Mutations in a minibinder against a RESTRICTED TEV MOVEMENT 1-like protein

The target is the inactive protein RESTRICTED TEV MOVEMENT 1-like from Chenopodiaceae, possibly a single domain of it.

Target sequence: MDDSKTTSSTLIKLGPGGSSSSGDDAWDEQRKITQIFISYGKYSVTSLQFQYKEGGKLALSPVYGNSKHDSPKFSTITLKDYTEYITGLTGYCTGRLGFGFGLCNDEEEYTWISSFTIETNKRKYGPFGHPGQKSRSGDDTFEFQIGPGNQFGGFYGSFGCVPVQSGIDHEVALTSIGVYLKPS

Starting binder sequence: MARRRRRRARRIRVTIPGPPGEIDIEISAPNASVEIIDPNNPPIRLDNPDITAAELERLLREFLRRRR

Folding the sequences together gives this model.
């Protein structure tokens, strides 16, 4: 078995937009992404799944986030042929003080991603989600540009339970998202 | 709490020419981190809240130095 393939590259990890807490489910996707499947609602992104190419074959990642929760919207990014590659990630964060049992203690500050947009060398995809109410905390936007070369090395992020709506049980939502760079 | 009033919309851009190509990074996220993950060395991490262009440039040049 060729072990050098599993450590083939040095990475730059950039981000994230948003933030994660210790109870969140972290994920990453560093394989060659060919499609991105996004489920989202009014003020949150509820799941991500990637189609990737590995060994010349297409495969699907696990669904990250809420695979069983109905979201009102679903979008697909398809990267056209081998000449389209990701060059940027932008988005919006929102936040709310929340009260929950056990996990959320009294008065805790929760933040999550309300929407994001992916830019490629050819076009922009998104926004996915709705910017919603602007936060007064100063964490309402993020932008990562990774240059005109083909340097994109994947995504990472987290999902957690957050109080998307006042008076409603916490729901699973994207709480952070960032990018890897793999300079050639 | 150590949550300081953050300067928003600060845009940090670092471009480093070199083989096999240019590293070109632009950041506009007040709490982002930059981490170099190197299979042969300990990771190097520059944490928020104080990413500056000068610190990012130093970190990226160290990354390039390690790849030699």
């Amino acid at each position: 078995m060729d072990d050098s393939k599993t450590t083939s590259s040095t990475l730059i990890k950039l981000g994230p937009g948003g933030s994660s807490s210790s109870g969140d489910d972290a994920w990453d996707e560093q394989r060659k992404i060919t499609q991105i499947f996004i489920s989202y609602g009014k003020y949150s992104v509820t799941s991500l799944q990637f189609q990737y190419k590995e060994g010349g074959k297409l495969a699907l990642s696990p669904v990250y986030g809420n695979s069983k929760h109905d979201s009102p919207k679903f979008s697909t990014i398809t990267l056209k042929d081998y000449t389209e590659y990701i060059t940027g990630l932008t988005g919006y964060c929102t936040g709310r003080l929340g009260f929950g049992f056990g996990l959320c203690n009294d008065e805790e500050e929760y933040t999550w991603i309300s929407s994001f947009t992916i830019e490629t060398n050819k076009r922009k995809y998104g926004p996915f989600g709705h910017p919603g109410q602007k936060s007064r905390s100063g964490d309402d936007t993020f932008e990562f540009q990774i240059g005109p070369g083909n340097q994109f090395g994947g995504f990472y992020g987290s999902f957690g339970c957050v109080p998307v709506q006042s008076g409603i049980d916490h729901e699973v939502a994207l709480t952070s998202i960032g990018v890897y760079l793999k300079p050639s | 709490m150590a949550r300081r009033r953050r300067r928003r919309a600060r845009r940090i851009r670092v471009t480093i020419p070199g083989p096999p190509g240019e590293i070109d990074i632009e950041i506009s996220a007040p709490n982002a981190s930059v981490e170099i993950i190197d299979p042969n060395n300990p990771p190097i991490r520059l944490d928020n809240p104080d990413i500056t262009a000068a610190e990012l440039e130093r970190l990226l040049r160290e990354f390039l130095r390690r790849r030699r």

Every structure and outcome below is a computer prediction, not a laboratory measurement.

1. The first design combines I23W, N31K and E35S. I23, in the binder's second strand, rests on target P183; loop residue N31 has no stable contact; and E35, in the third strand, forms a backbone hydrogen bond with target K13. Against the parent sequence, here the starting binder, the mutations are predicted to give a much poorer binder. No reliable bound structure emerges. Tryptophan may be too bulky at position 23, but the three effects cannot be separated.

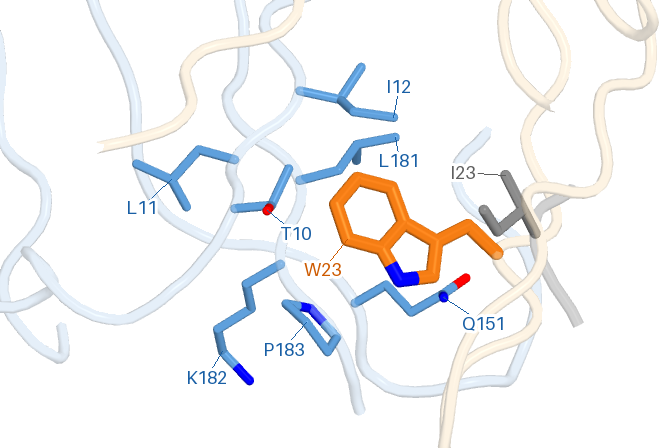
I23W near target Q151, L181 and P183, with the old side chain in gray, the new one in orange and target residues in blue. Throughout, dashed lines are the polar contacts of just the one model drawn; the text follows the consensus of the predictions, so the two can differ.

2. I27V shortens a second-strand side chain lying against target L14 and F144. Given this mutation, the model would expect essentially unaltered binding. Valine keeps both contacts, suggesting that this hydrophobic patch accepts either β-branched residue. The parent sequence is retained.

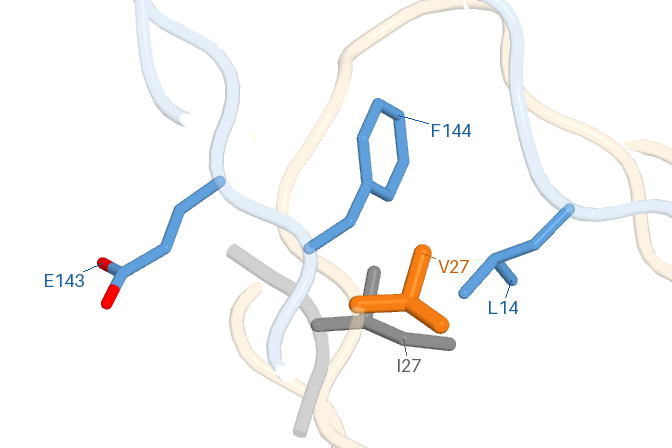
I27V with target L14, E143 and F144.

3. I25R, N31E and S33W come together. Binder I25 packs against target I12, L14 and L181, N31 has no lasting partner, and S33 pairs its backbone with target G15. This variant is predicted to bind less strongly, and its placement is uncertain. Putting arginine's charge among hydrophobic side chains is a plausible cause, though the other mutations may contribute.

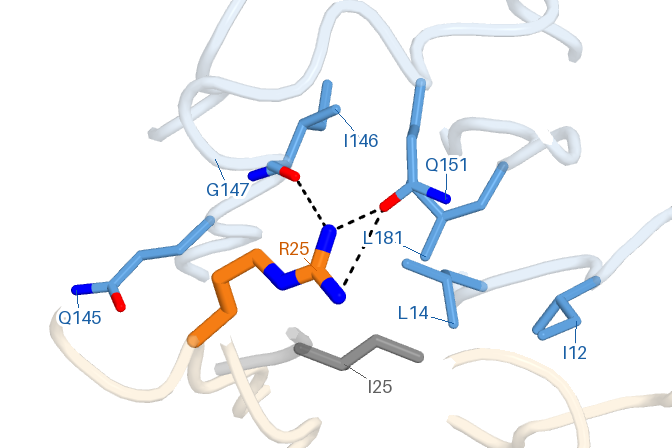
I25R with target I12, L14, I146 and L181.

4. V34T alters a third-strand residue that only grazes target I12, K13 and L14. In this model, it appears to leave the binder worse at binding the target, with no dependable docked position. Threonine has nearly the shape of valine but replaces a methyl with a hydroxyl, so the site probably needs nonpolar character.

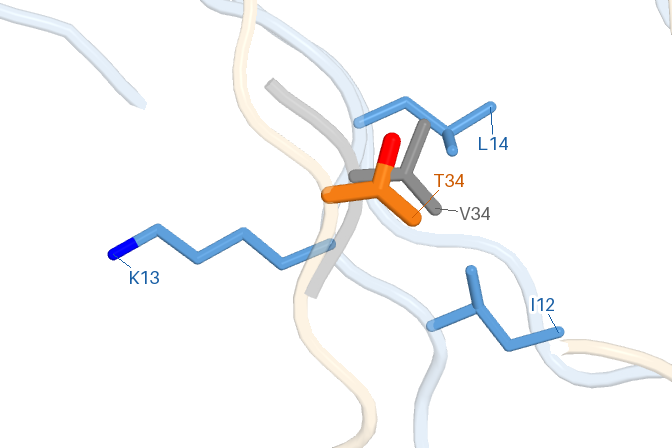
V34T with target I12, K13 and L14.

5. I23K replaces the binder isoleucine resting on target P183. Against the parent sequence, it is predicted to give a poorer binder. The model cannot place the variant with confidence. A long, charged side chain may be a poor substitute for a compact hydrophobic one here.

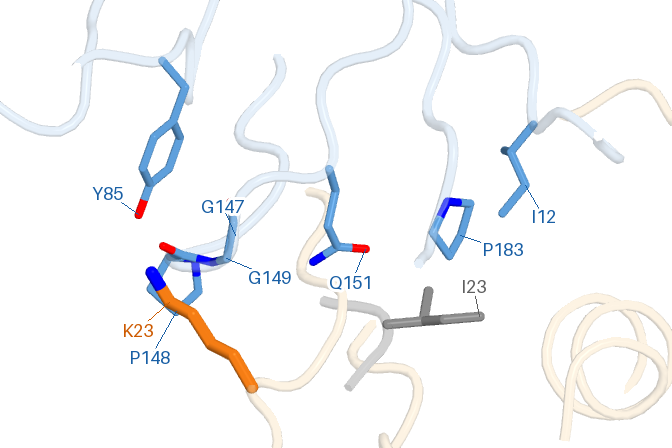
I23K, overlaid on the parent's pose, near target P148, Q151 and P183.

6. E26T changes a second-strand residue that both pairs its backbone with target Q145 and packs against it. Given this mutation, the model would expect greatly improved binding. Threonine preserves those interactions, and binder V34 now packs against target L14. Threonine favors β-strands and removes a negative charge near target E143, either of which could explain the gain. This design becomes the parent sequence.

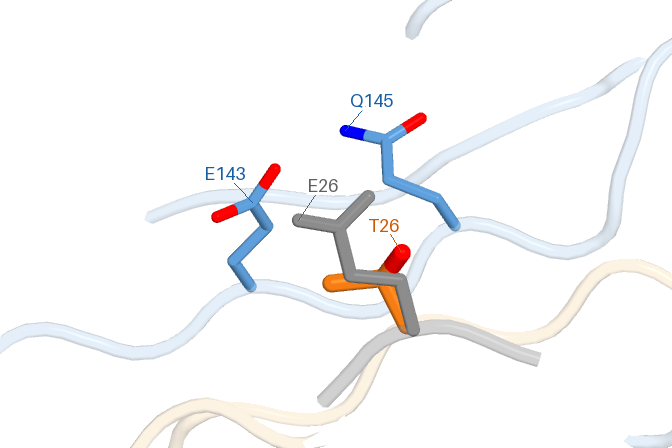
E26T with target E143 and Q145.

7. D24T lies along the same strand, where aspartate makes a backbone hydrogen bond to target G147 and leans on G147 and P148. The variant is expected to bind about as strongly as the parent sequence. The hydrogen bond survives while the packing disappears, suggesting that the backbone matters most here. The mutation is not kept.

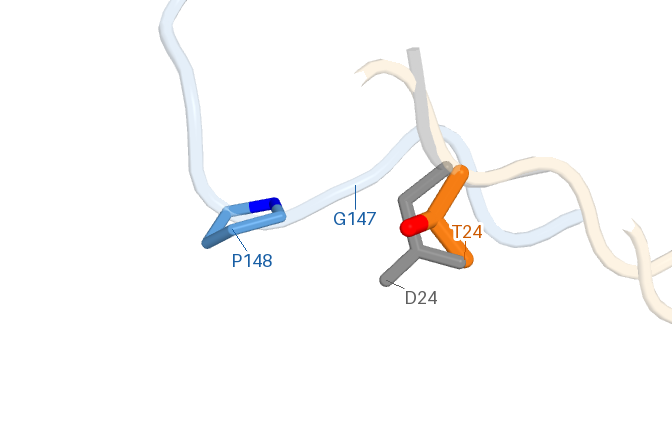
D24T with target G147 and P148.

8. L60S replaces a leucine in the binder's helix that only brushes target I12. In this model, it appears to leave the binder far worse at binding the target. Serine makes no stable contact, and binder E22 loses its hydrogen bond to target Q151, although binder I16 and I23 gain packing. These shifts hardly explain so large a drop; the leucine may support the binder's own hydrophobic core.

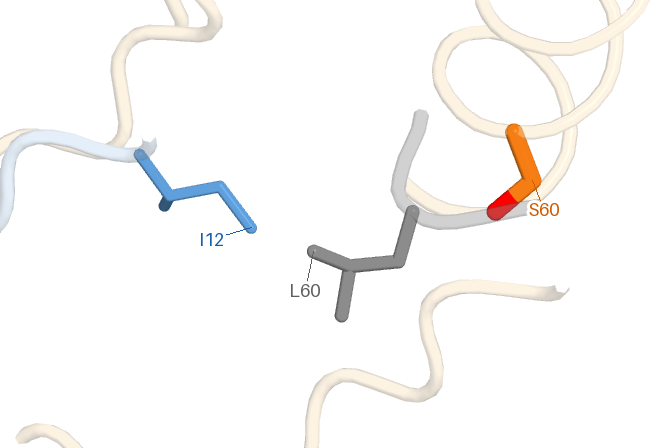
L60S with target I12.

9. R67S, near the end of the helix, removes an arginine that hydrogen-bonds to the backbone of target P183. Against the parent sequence, it is predicted to give a better binder. Serine packs against P183, binder F63 reaches target K182, and binder D38 hydrogen-bonds to target T10, while binder E22, D24 and I25 give up some contacts. A smaller, uncharged residue may let the helix settle beside K182. This design becomes the parent sequence.

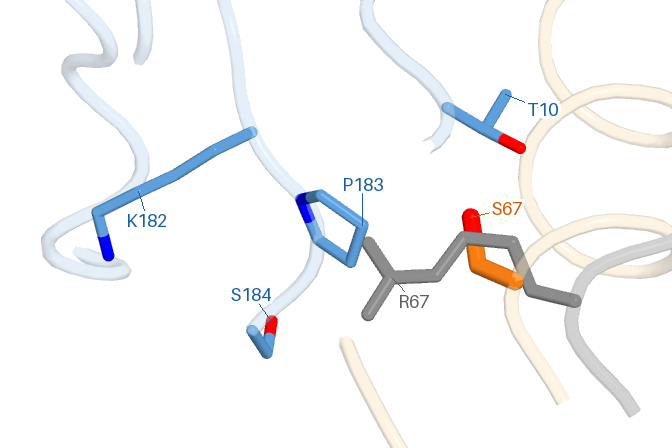
R67S with target T10, K182, P183 and S184.

10. I25S, I27L and V34E alter binder residues that pack, respectively, against target L181, against L14 and F144, and against L14. Given these mutations, the model would expect greatly diminished binding. It finds no convincing complex. Serine and glutamate probably strip away hydrophobic cover, consistent with V34T, but no single mutation can be blamed.

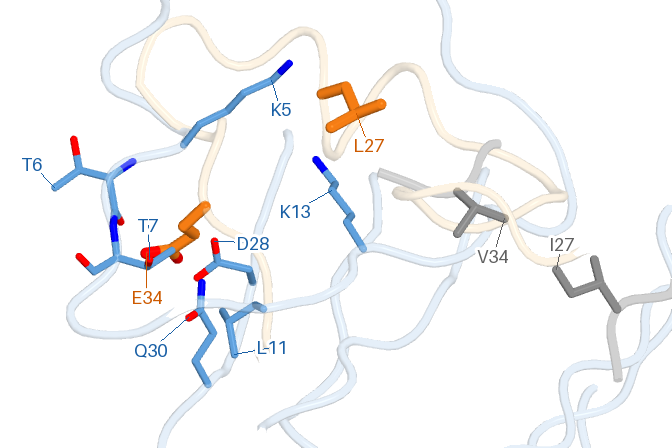
I27L and V34E, overlaid on the parent's pose, with target residues including L11, K13 and D28.

11. The next design carries D24V, I37D and F63L. Binder D24 pairs with target G147, I37 pairs with target L11 and packs against K13, and F63 spans target T10, L11, I12, K182 and P183. This variant is predicted to bind far less strongly, and its bound arrangement is unresolved. Aspartate is a poor strand former and leucine covers less surface than phenylalanine, so either may contribute.

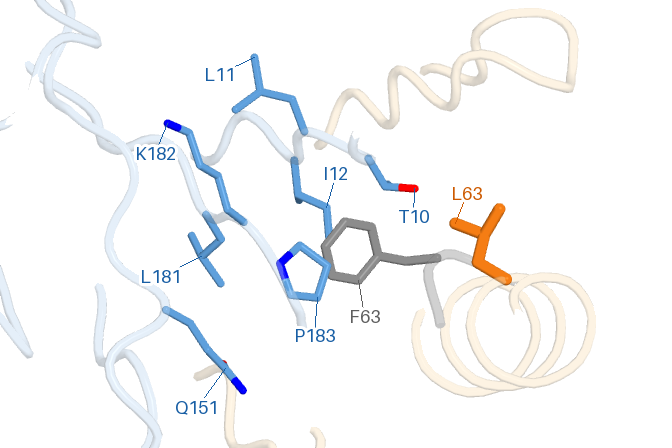
F63L with target T10, L11, I12, K182 and P183.

12. I23D, A32E and I37L are combined. Binder I23 now lightly touches target Q151, loop residue A32 lies against target G15, and I37 meets target L11 and K13. In this model, the mutations appear to leave the binder much worse at binding the target. No trustworthy pose results. Acidic groups may fit poorly where nonpolar ones sat, although the leucine could also matter.

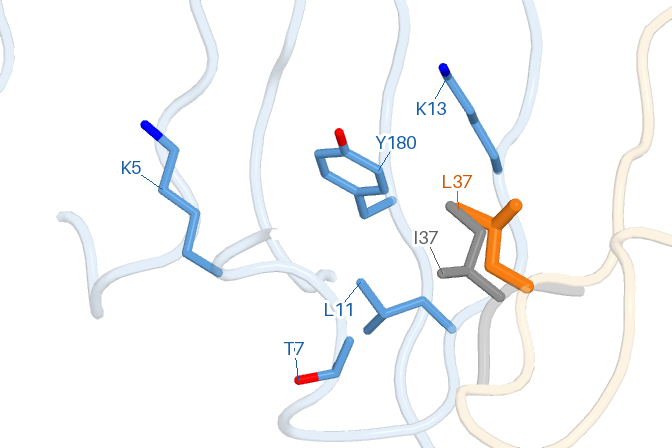
I37L with target L11, K13 and Y180.

13. P20D and S28A accompany a return to D24T. Binder P20 is a loop residue without a regular partner, while D24 and S28 pair their backbones with target G147 and E143. Against the parent sequence, this set is predicted to give a better binder. Both pairings persist, D20 just reaches target S184, and binder D38 loses its hydrogen bond to target T10. D24T alone made little difference earlier, which points tentatively to the other mutations or to the combination. All three enter the parent sequence.

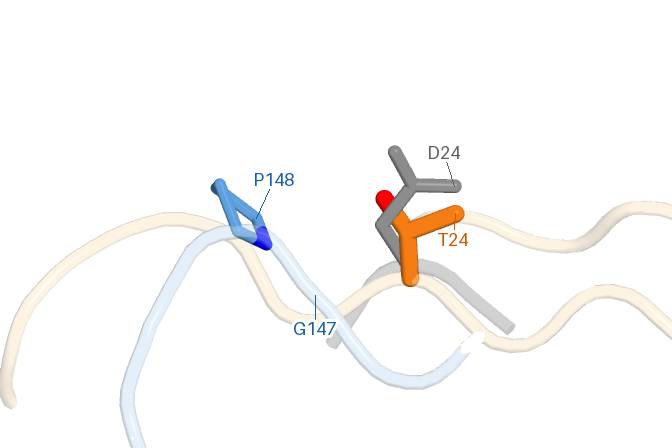
D24T with target G147 and P148.

14. T26N, E35W and D38W change binder residues that respectively pair with and pack against target Q145, pair with target K13, and rest on target T10. Given these mutations, the model would expect sharply diminished binding. N26 adds a hydrogen bond to target E143 and W35 packs against K13, but binder I27, S33 and L59 lose interactions with target L14, G15 and I12. Asparagine's low strand propensity or the tryptophans' bulk may disturb the fit more than the new contacts help it.

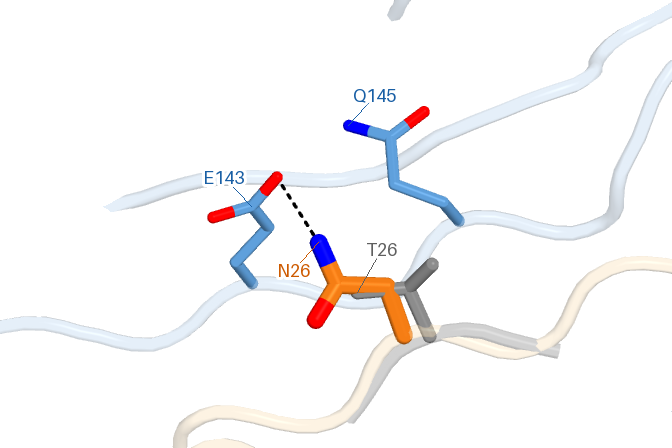
T26N with target E143 and Q145.

15. R4E, A29E and E35Q come next. Binder R4 has no persistent contact, loop residue A29 sits against target F142 and F144, and E35 pairs with target K13. This variant is expected to bind much less strongly. Q35 keeps the pairing and binder R7 gains a salt bridge to target D140, but E29 retains only its F142 contact. A carboxylate may be unwelcome on this aromatic surface, though its effect is not isolated.

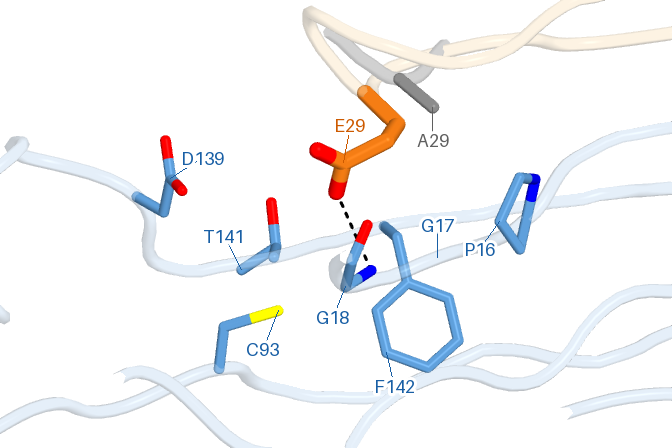
A29E with target P16, D139, T141 and F142.

16. T26E, I27L and A28V alter consecutive binder residues that meet target Q145, L14 and F144, and E143, respectively. In this model, they appear to leave the binder worse at binding the target. The existing contacts remain and V28 adds packing against E143, but E26 lies close to that same acidic residue. Charge repulsion is a likely contributor, in keeping with the earlier gain from E26T.

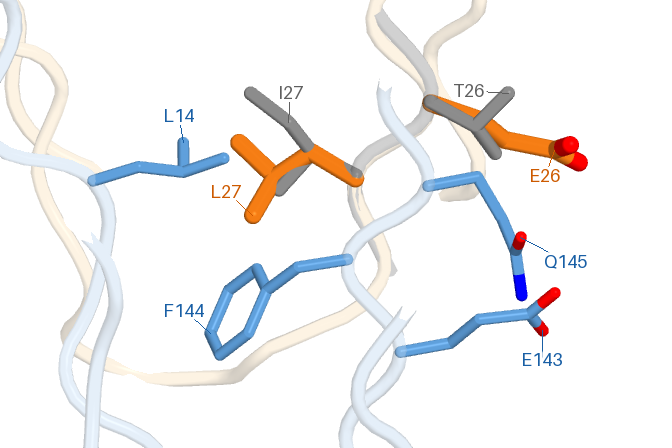
T26E and I27L with target L14, E143, F144 and Q145.

17. I36L changes a third-strand residue in slight contact with target T10, L11 and I12. Against the parent sequence, it is predicted to give a poorer binder. Leucine packs against I12, and some other contacts form, but binder D38, L59 and F63 lose packing against target T10, I12 and L11. The change in branching may displace neighbors and suit the strand less well.

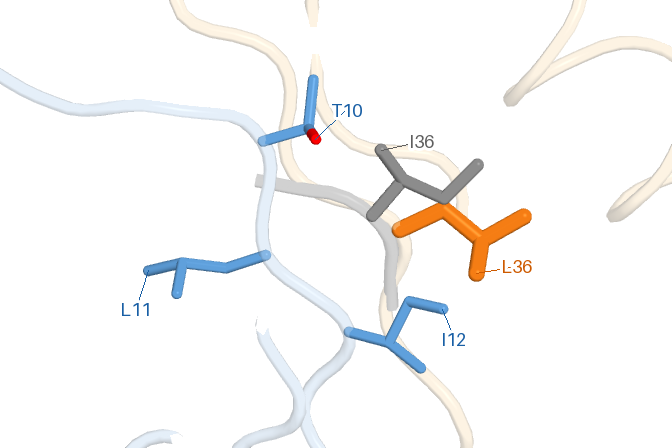
I36L with target T10, L11 and I12.

18. E22P, I23V and E55A are made together. Binder E22 skims target G147 and P148, I23 packs against target Q151, and helix residue E55 has no steady partner. Given these mutations, the model would expect improved binding. The contacts are essentially unchanged and do not explain the gain. Proline may stiffen the start of the strand, or removing negative charge may help. All three mutations are kept.

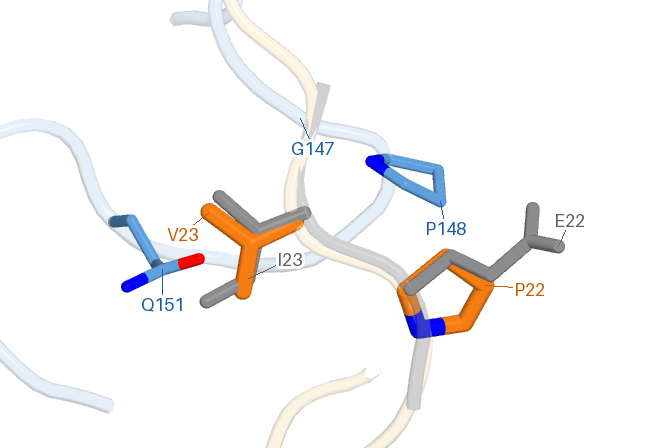
I23V and E22P with target G147, P148 and Q151.

This last design is the best overall, carrying P20D, E22P, I23V, D24T, E26T, S28A, E55A and R67S. Its interface is modelled with confidence, and it is predicted to bind far better than the starting binder.

Final binder sequence: MARRRRRRARRIRVTIPGPDGPVTITIAAPNASVEIIDPNNPPIRLDNPDITAAALERLLREFLRRSR

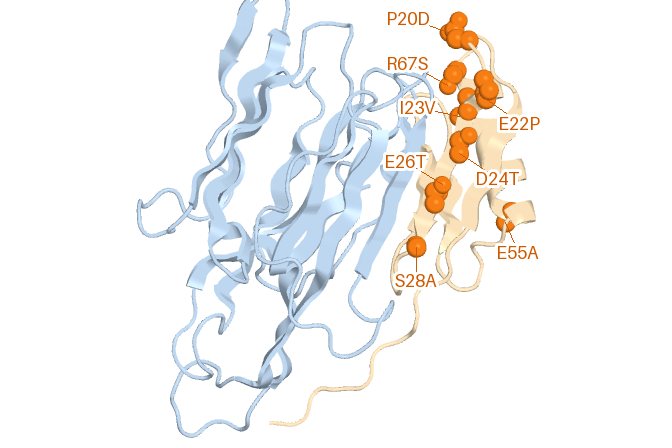
The final complex, with the target in pale blue, the binder in pale orange and side chains that differ from the start as orange spheres.

The predictions favor a binder that pairs its strands with two target strands: binder residues 24, 26 and 28 with target G147, Q145 and E143, and binder residues 33, 35 and 37 with target G15, K13 and L11. They favor hydrophobic, β-branched residues at binder positions 25, 27 and 34, covering target I12, L14, F144 and L181. Neutral threonine at binder position 26 has the clearest support, while binder R11 supplies a salt bridge to target E143. In the binder's helix, L59 and F63 cover target I12, with F63 extending to P183, and a small serine is preferred to arginine at 67.

The predictions also favor keeping binder L60 and I36, despite their slight contact with the target, and a compact nonpolar residue at 23. They argue against polar residues at binder positions 34 and 60, lysine at 23 and glutamate at 26. Less certainly, since these were tried only in combinations, they discourage polar or charged residues at 25 and 37 and glutamate in place of the loop alanines at 29 and 32.